Designing a minibinder against ScpB

A serine sits among leucine, isoleucine and tyrosine side chains on one helix of the target, a small hydrogen-bonding group in largely nonpolar surroundings. The target is the SMC-Scp complex subunit ScpB from the Patescibacteria group, and the design is an 89-residue helical minibinder. All structures and outcomes here are model predictions, and none comes from an experiment.

Target sequence: MELDKQIEAILFWKGEPMTLADLCRALKAPSDEVKKALHILSEKLQGRGIAIIQTEEEIALATAPIARELIERVLKEELSKDLSKAALETLSIILYKGSLSRREIEYIRGVNSTTILRSLSLRGLVERTQSKIDERQFLYRGAVELYALLGITKAEDLPEFAAVQKELNAVNLESEGTLSPEDGESSEEVASETLHE

Starting binder sequence: SDDEEFDELVEKLYEDTLKAIIAKQFYRILYRRLKRKLKKEDPELFEFMKEVFKKYFNPSQRSKILEILIAKSNDEAREKLEEYKEENQ

That serine, target Ser92, hydrogen-bonds to the backbone of binder Ile22. The binder's second helix supplies most of the interface, while its fourth helix reaches target Glu160 and Glu167. Each variant is made from the best design so far, called the baseline, and compared with it.

R32Y is predicted to destabilize the complex. Binder Arg32, on the second helix, forms a salt bridge with target Glu89, which a neutral tyrosine cannot reproduce. Losing that pair is a plausible cause, but the variant cannot be placed reliably on the target, so its contacts are unknown. Arg32 stays.

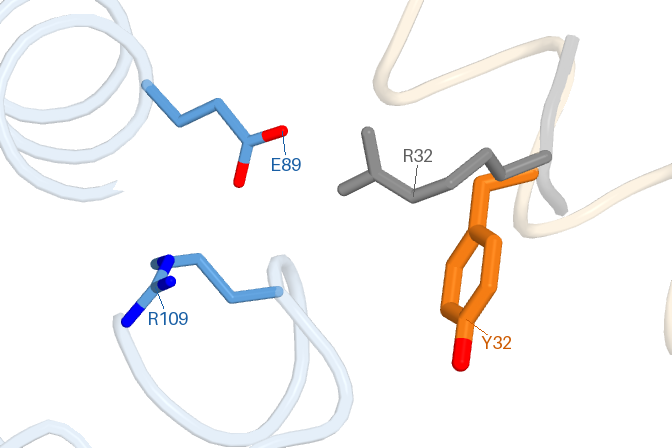
R32Y is shown with target Glu89 and Arg109, with the old side chain in gray, the new one in orange and target residues in blue. Each close-up shows one of several predicted models, with close polar atoms joined by dashes; the text counts only contacts that most of the models share.

L30F is a predicted gain. Leucine at this second-helix position only grazes target Glu167, whereas phenylalanine lies against Val164, Glu167 and Leu168. The larger ring appears to span a gap to that target helix, outweighing losses elsewhere that include the hydrogen bond from binder Tyr14 to target Glu160. Phe30 joins the baseline.

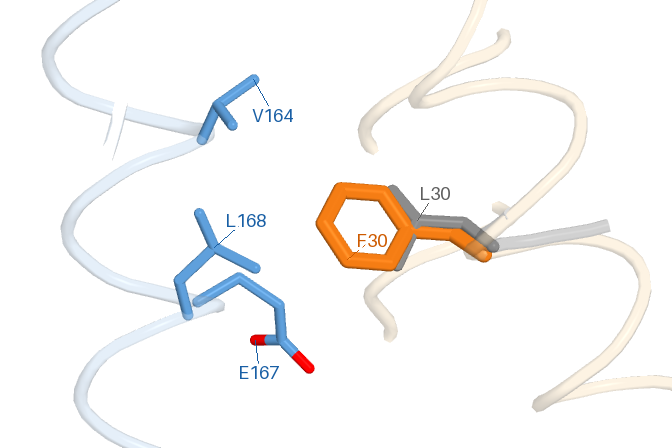
L30F is shown with target Val164, Glu167 and Leu168.

F26M outperforms the baseline in silico by a wide margin and is kept. One turn from binder Phe30, both the old and new side chains touch target Ser92, Ile93, Tyr96, Val164 and Leu168. Since the partners are the same, the benefit may lie in fit: flexible methionine could settle between these target helices more easily than a rigid ring. Nearby contacts also shift, with binder Ile22 regaining target Leu150 and binder Ile21 leaving target Lys76.

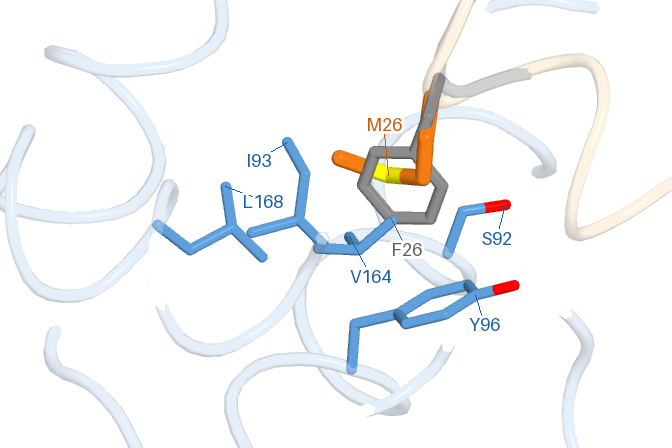
F26M is shown among target Ser92, Ile93, Tyr96, Val164 and Leu168.

With R33E, the design is predicted to bind worse. Binder Arg33, farther along the second helix, hydrogen-bonds to the backbone of target Tyr107 and Ile108, rests on Val171 and pairs with Glu174. Glutamate holds no lasting contact, probably because it cannot donate hydrogen bonds to backbone carbonyls and has the same charge as Glu174. The baseline keeps arginine.

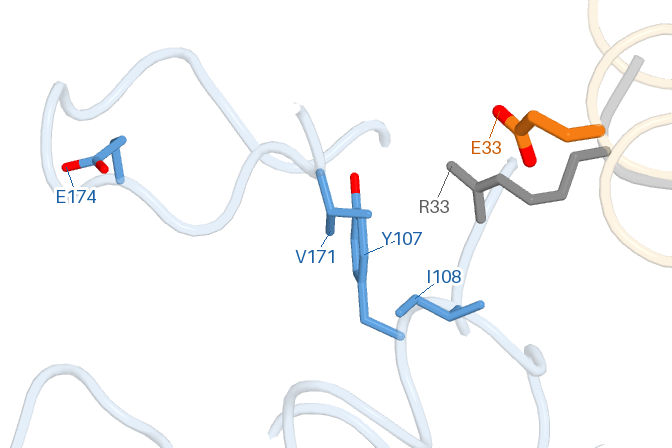
R33E is shown with target Tyr107, Ile108, Val171 and Glu174.

E67Q leaves predicted binding about the same. Binder Glu67, on the fourth helix, has no stable partner on the target, and glutamine merely brushes target Ala163. Removing the charge brings no clear benefit in this baseline, and the change is not adopted.

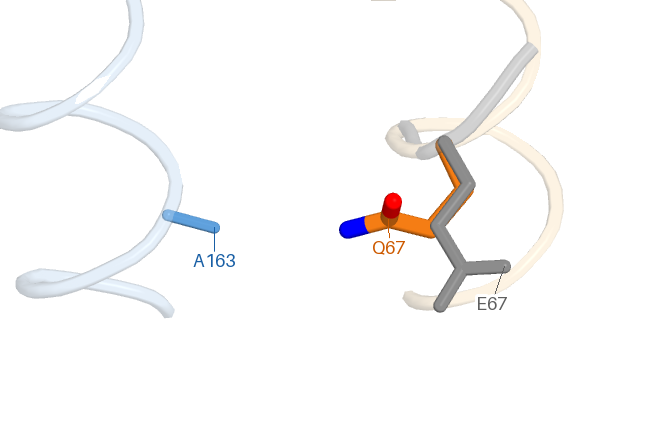
E67Q is shown beside target Ala163.

E51K is neutral in silico and is set aside. Neither glutamate nor lysine at this third-helix position engages the target, which likely explains why the charge can be reversed with so little effect.

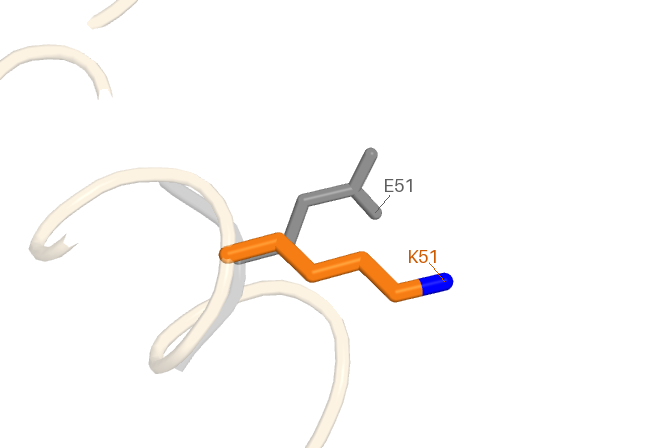
E51K is shown with no target residue near enough to draw.

A77L brings neither a predicted gain nor a loss. Both side chains, on the binder's fifth helix, stay clear of the target, so the added bulk has no target surface to cover. Binder Arg33 shifts its packing from target Val171 to Ile108 without evident consequence. Ala77 remains.

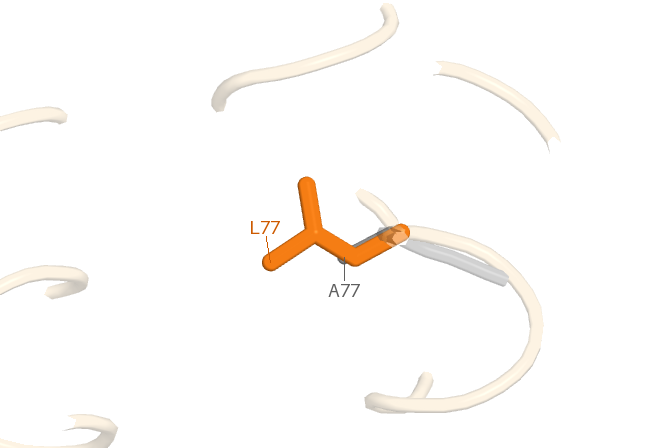
A77L is shown without target residues, as none lies close by.

N74P performs on a par with the baseline in silico. This fifth-helix position makes no sustained target contact before or after the change. Proline's backbone restriction seems tolerated, but it is not carried forward.

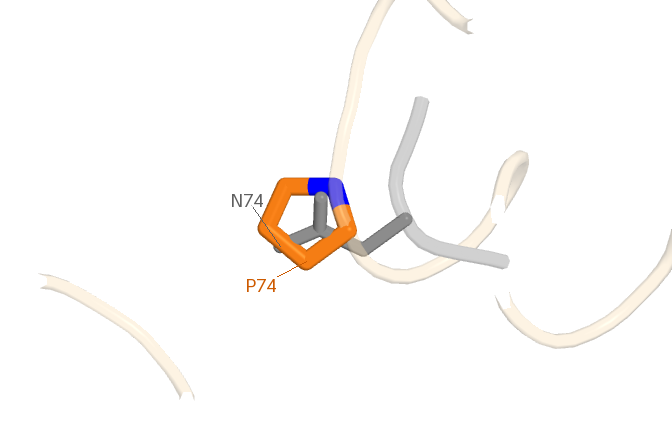
N74P is shown with no target residue in drawing range.

F30L+N74P+E86K is a predicted loss and is dropped. Back at leucine, binder position 30 gives up target Val164 and Leu168 and only skims Glu167, although binder Leu66 picks up Val164. Positions 74 and 86, on the fifth helix, remain off the interface. The missing ring is the likeliest cause, given that N74P alone is neutral, but this variant does not separate it from E86K.

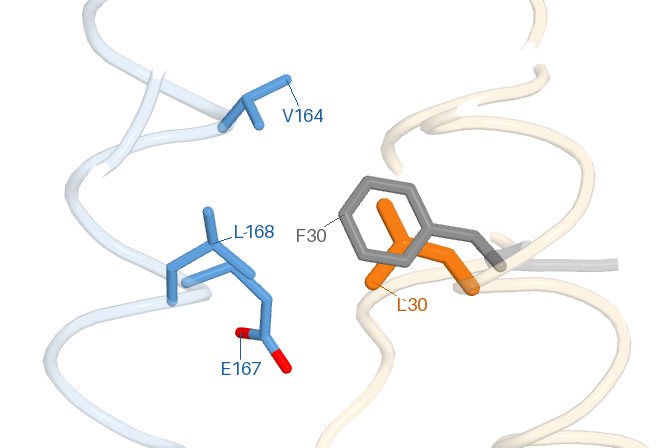
The F30L change is shown with target Val164, Glu167 and Leu168.

L66A underperforms in silico. Binder Leu66, on the fourth helix, leans on target Glu160, and alanine falls short of the target altogether. New contacts appear, from binder Leu18 to target Leu150 and a salt bridge from binder Arg62 to Glu160, but they apparently do not make up for the lost bulk. Leu66 is retained.

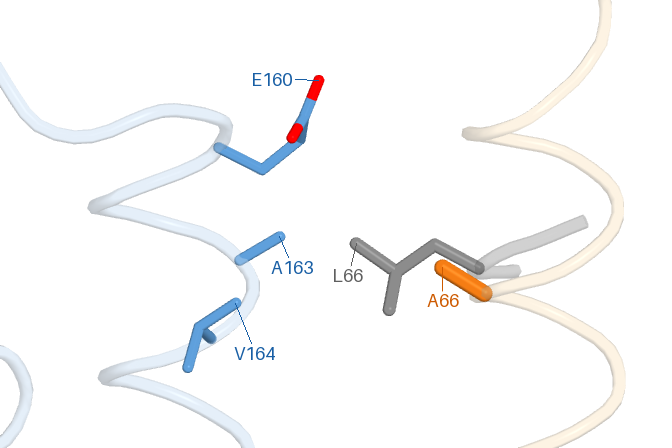
L66A is shown with target Glu160, Ala163 and Val164.

F30L alone is predicted to destabilize the complex. The ring's packing against target Val164, Glu167 and Leu168 again shrinks to a glancing touch on Glu167, while binder Leu66 reaches Val164. This change is therefore enough to cause a loss without the fifth-helix changes, and Phe30 stays alongside Met26.

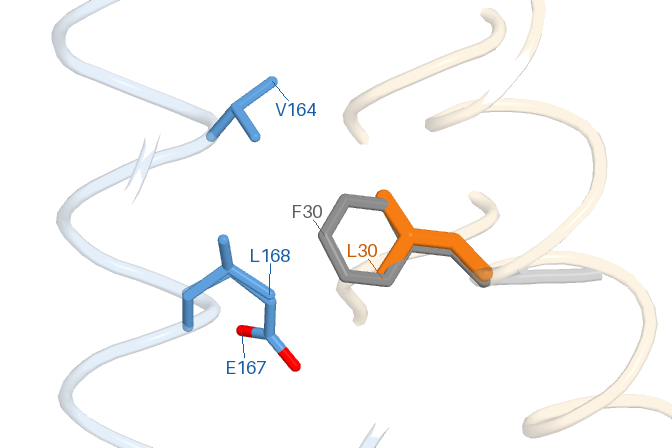
F30L is shown against target Val164, Glu167 and Leu168.

E15P+K19P+R62P is predicted to stabilize the complex, and all three prolines enter the baseline. Binder position 15, in a loop, stays off the target, and position 62, on the fourth helix, remains at the fringe of target Glu160. On the second helix, Pro19 keeps the lysine's contact with target Ile152 while removing a positive charge near target Arg68. Binder Leu18 trades target Glu72 for Arg68, Ser80 and Leu150, and binder Asp16 loses its salt bridge and backbone hydrogen bond to target Lys76. Relief of charge repulsion and a stiffer backbone could both contribute, but no single change can be credited.

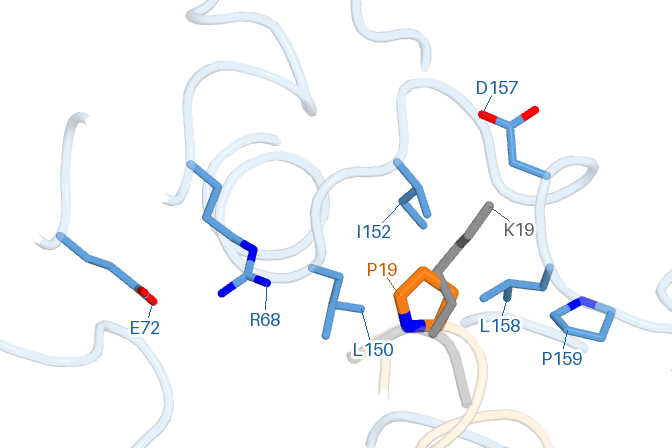
The K19P change is shown with nearby target residues, including Arg68, Ile152 and Pro159.

A20G makes no appreciable difference to predicted binding. Although it lies on the binder's second helix, position 20 has no persistent target contact as either residue. Glycine usually weakens a helix, but no cost is evident here. The baseline keeps alanine.

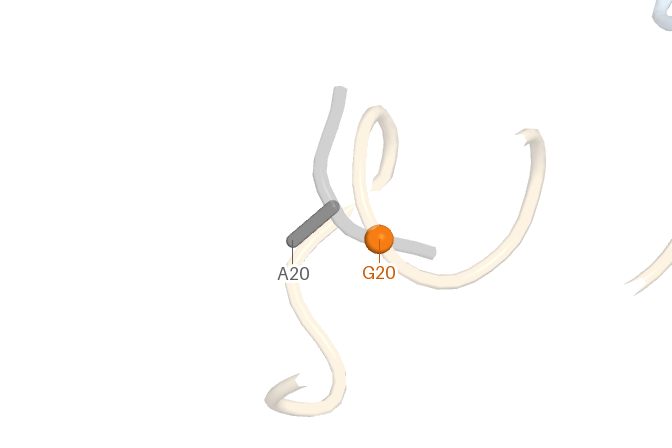
A20G is shown with no target residue close enough to include.

S63A comes out level with the baseline in silico. Binder Ser63, on the fourth helix, hydrogen-bonds to target Glu160, while alanine hardly reaches it. The bond seems to add little, perhaps because water can satisfy the glutamate equally well. Serine is left in place.

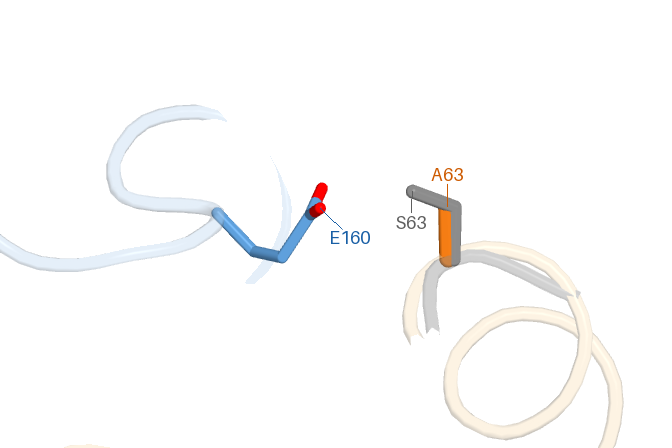
S63A is shown beside target Glu160.

Y27W is predicted to bind about as well as the baseline and is not kept. Tryptophan turns a marginal second-helix contact with target Glu160 into fuller packing, while binder Ile22 loses touch with target Tyr96. These effects may cancel, or covering a charged side chain may simply be worth little.

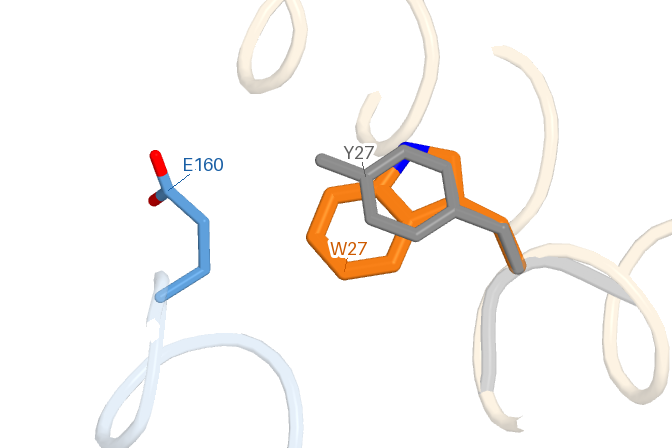
Y27W is shown beside target Glu160.

E67Q, now made on the proline-containing baseline, is a predicted gain and is adopted. As before, glutamate has no regular target contact and glutamine only brushes Ala163. Elsewhere, binder Asp16 recovers its salt bridge with target Lys76, binder Leu18 moves from target Arg68 and Ser80 to Leu79, binder Ile22 gains target Leu95, and binder Pro19 leaves target Ile152. Removing a negative charge near an acidic target helix could help, but the local contacts do not explain why the same change was neutral earlier.

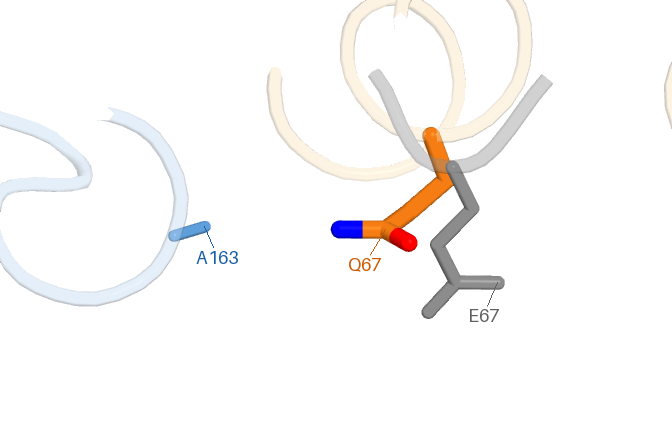
E67Q is shown next to target Ala163.

D16W+L18W+Q25N underperforms in silico and is discarded. In the binder's loop, Trp16 lies against target Glu72 and Lys76 but cannot form the aspartate's salt bridge. On the second helix, Trp18 keeps target Leu79 and Leu150 and exchanges Lys76 for Glu72, to which its backbone hydrogen-bonds. The shorter Asn25 holds target Leu88 and Glu89 but misses Ser92. Binder Ile21 also loses target Leu88, while binder Lys72 pairs with target Glu167. The lost charge pair, crowding by the large rings or the shortened amide could each be responsible.

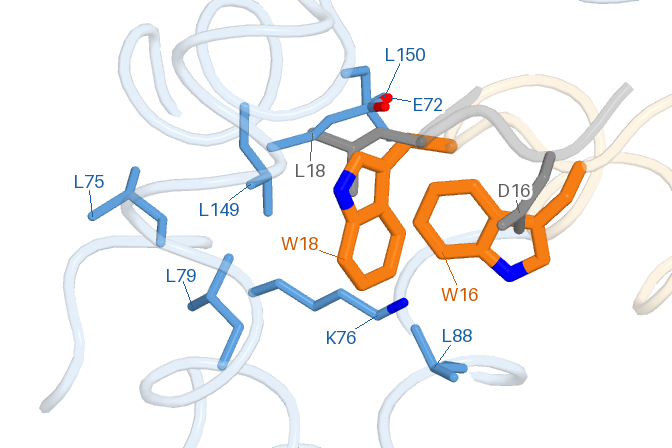
D16W and L18W are shown with surrounding target residues, including Glu72, Lys76, Leu79 and Leu150.

The best design overall carries E15P+K19P+F26M+L30F+R62P+E67Q and is predicted to bind far better than the starting design, with a confidently modelled interface.

Final binder sequence: SDDEEFDELVEKLYPDTLPAIIAKQMYRIFYRRLKRKLKKEDPELFEFMKEVFKKYFNPSQPSKILQILIAKSNDEAREKLEEYKEENQ

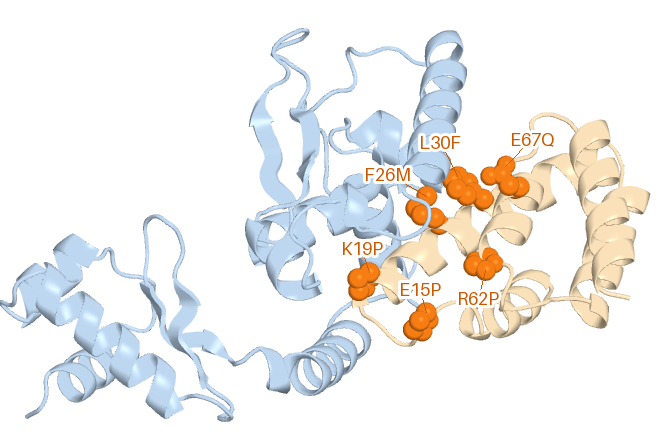
The final complex is shown with the target in pale blue, the binder in pale orange and the side chains that differ from the start as orange spheres.

The predictions favor a binder whose second helix lays a nonpolar face along the target, through Leu18, Ile21, Ile22, Met26, Ile29 and Phe30. The clearest preferences are flexible methionine over phenylalanine at position 26, beside target Ser92 and Tyr96, and an aromatic ring at position 30 that reaches target Val164 and Leu168. Around this core, they favor arginine at binder positions 32 and 33, facing target Glu89 and Glu174, and leucine's bulk at position 66. Prolines at 15, 19 and 62 are favored as a set, and glutamine at 67 shows a benefit only once they are present.

The predictions argue against shrinking binder positions 30 or 66, giving up either arginine's positive charge, or combining tryptophans at 16 and 18 with a shorter side chain at 25. They show little to gain from the single changes tried at 20, 51, 74 and 77, off the interface, or at 27 and 63, beside target Glu160.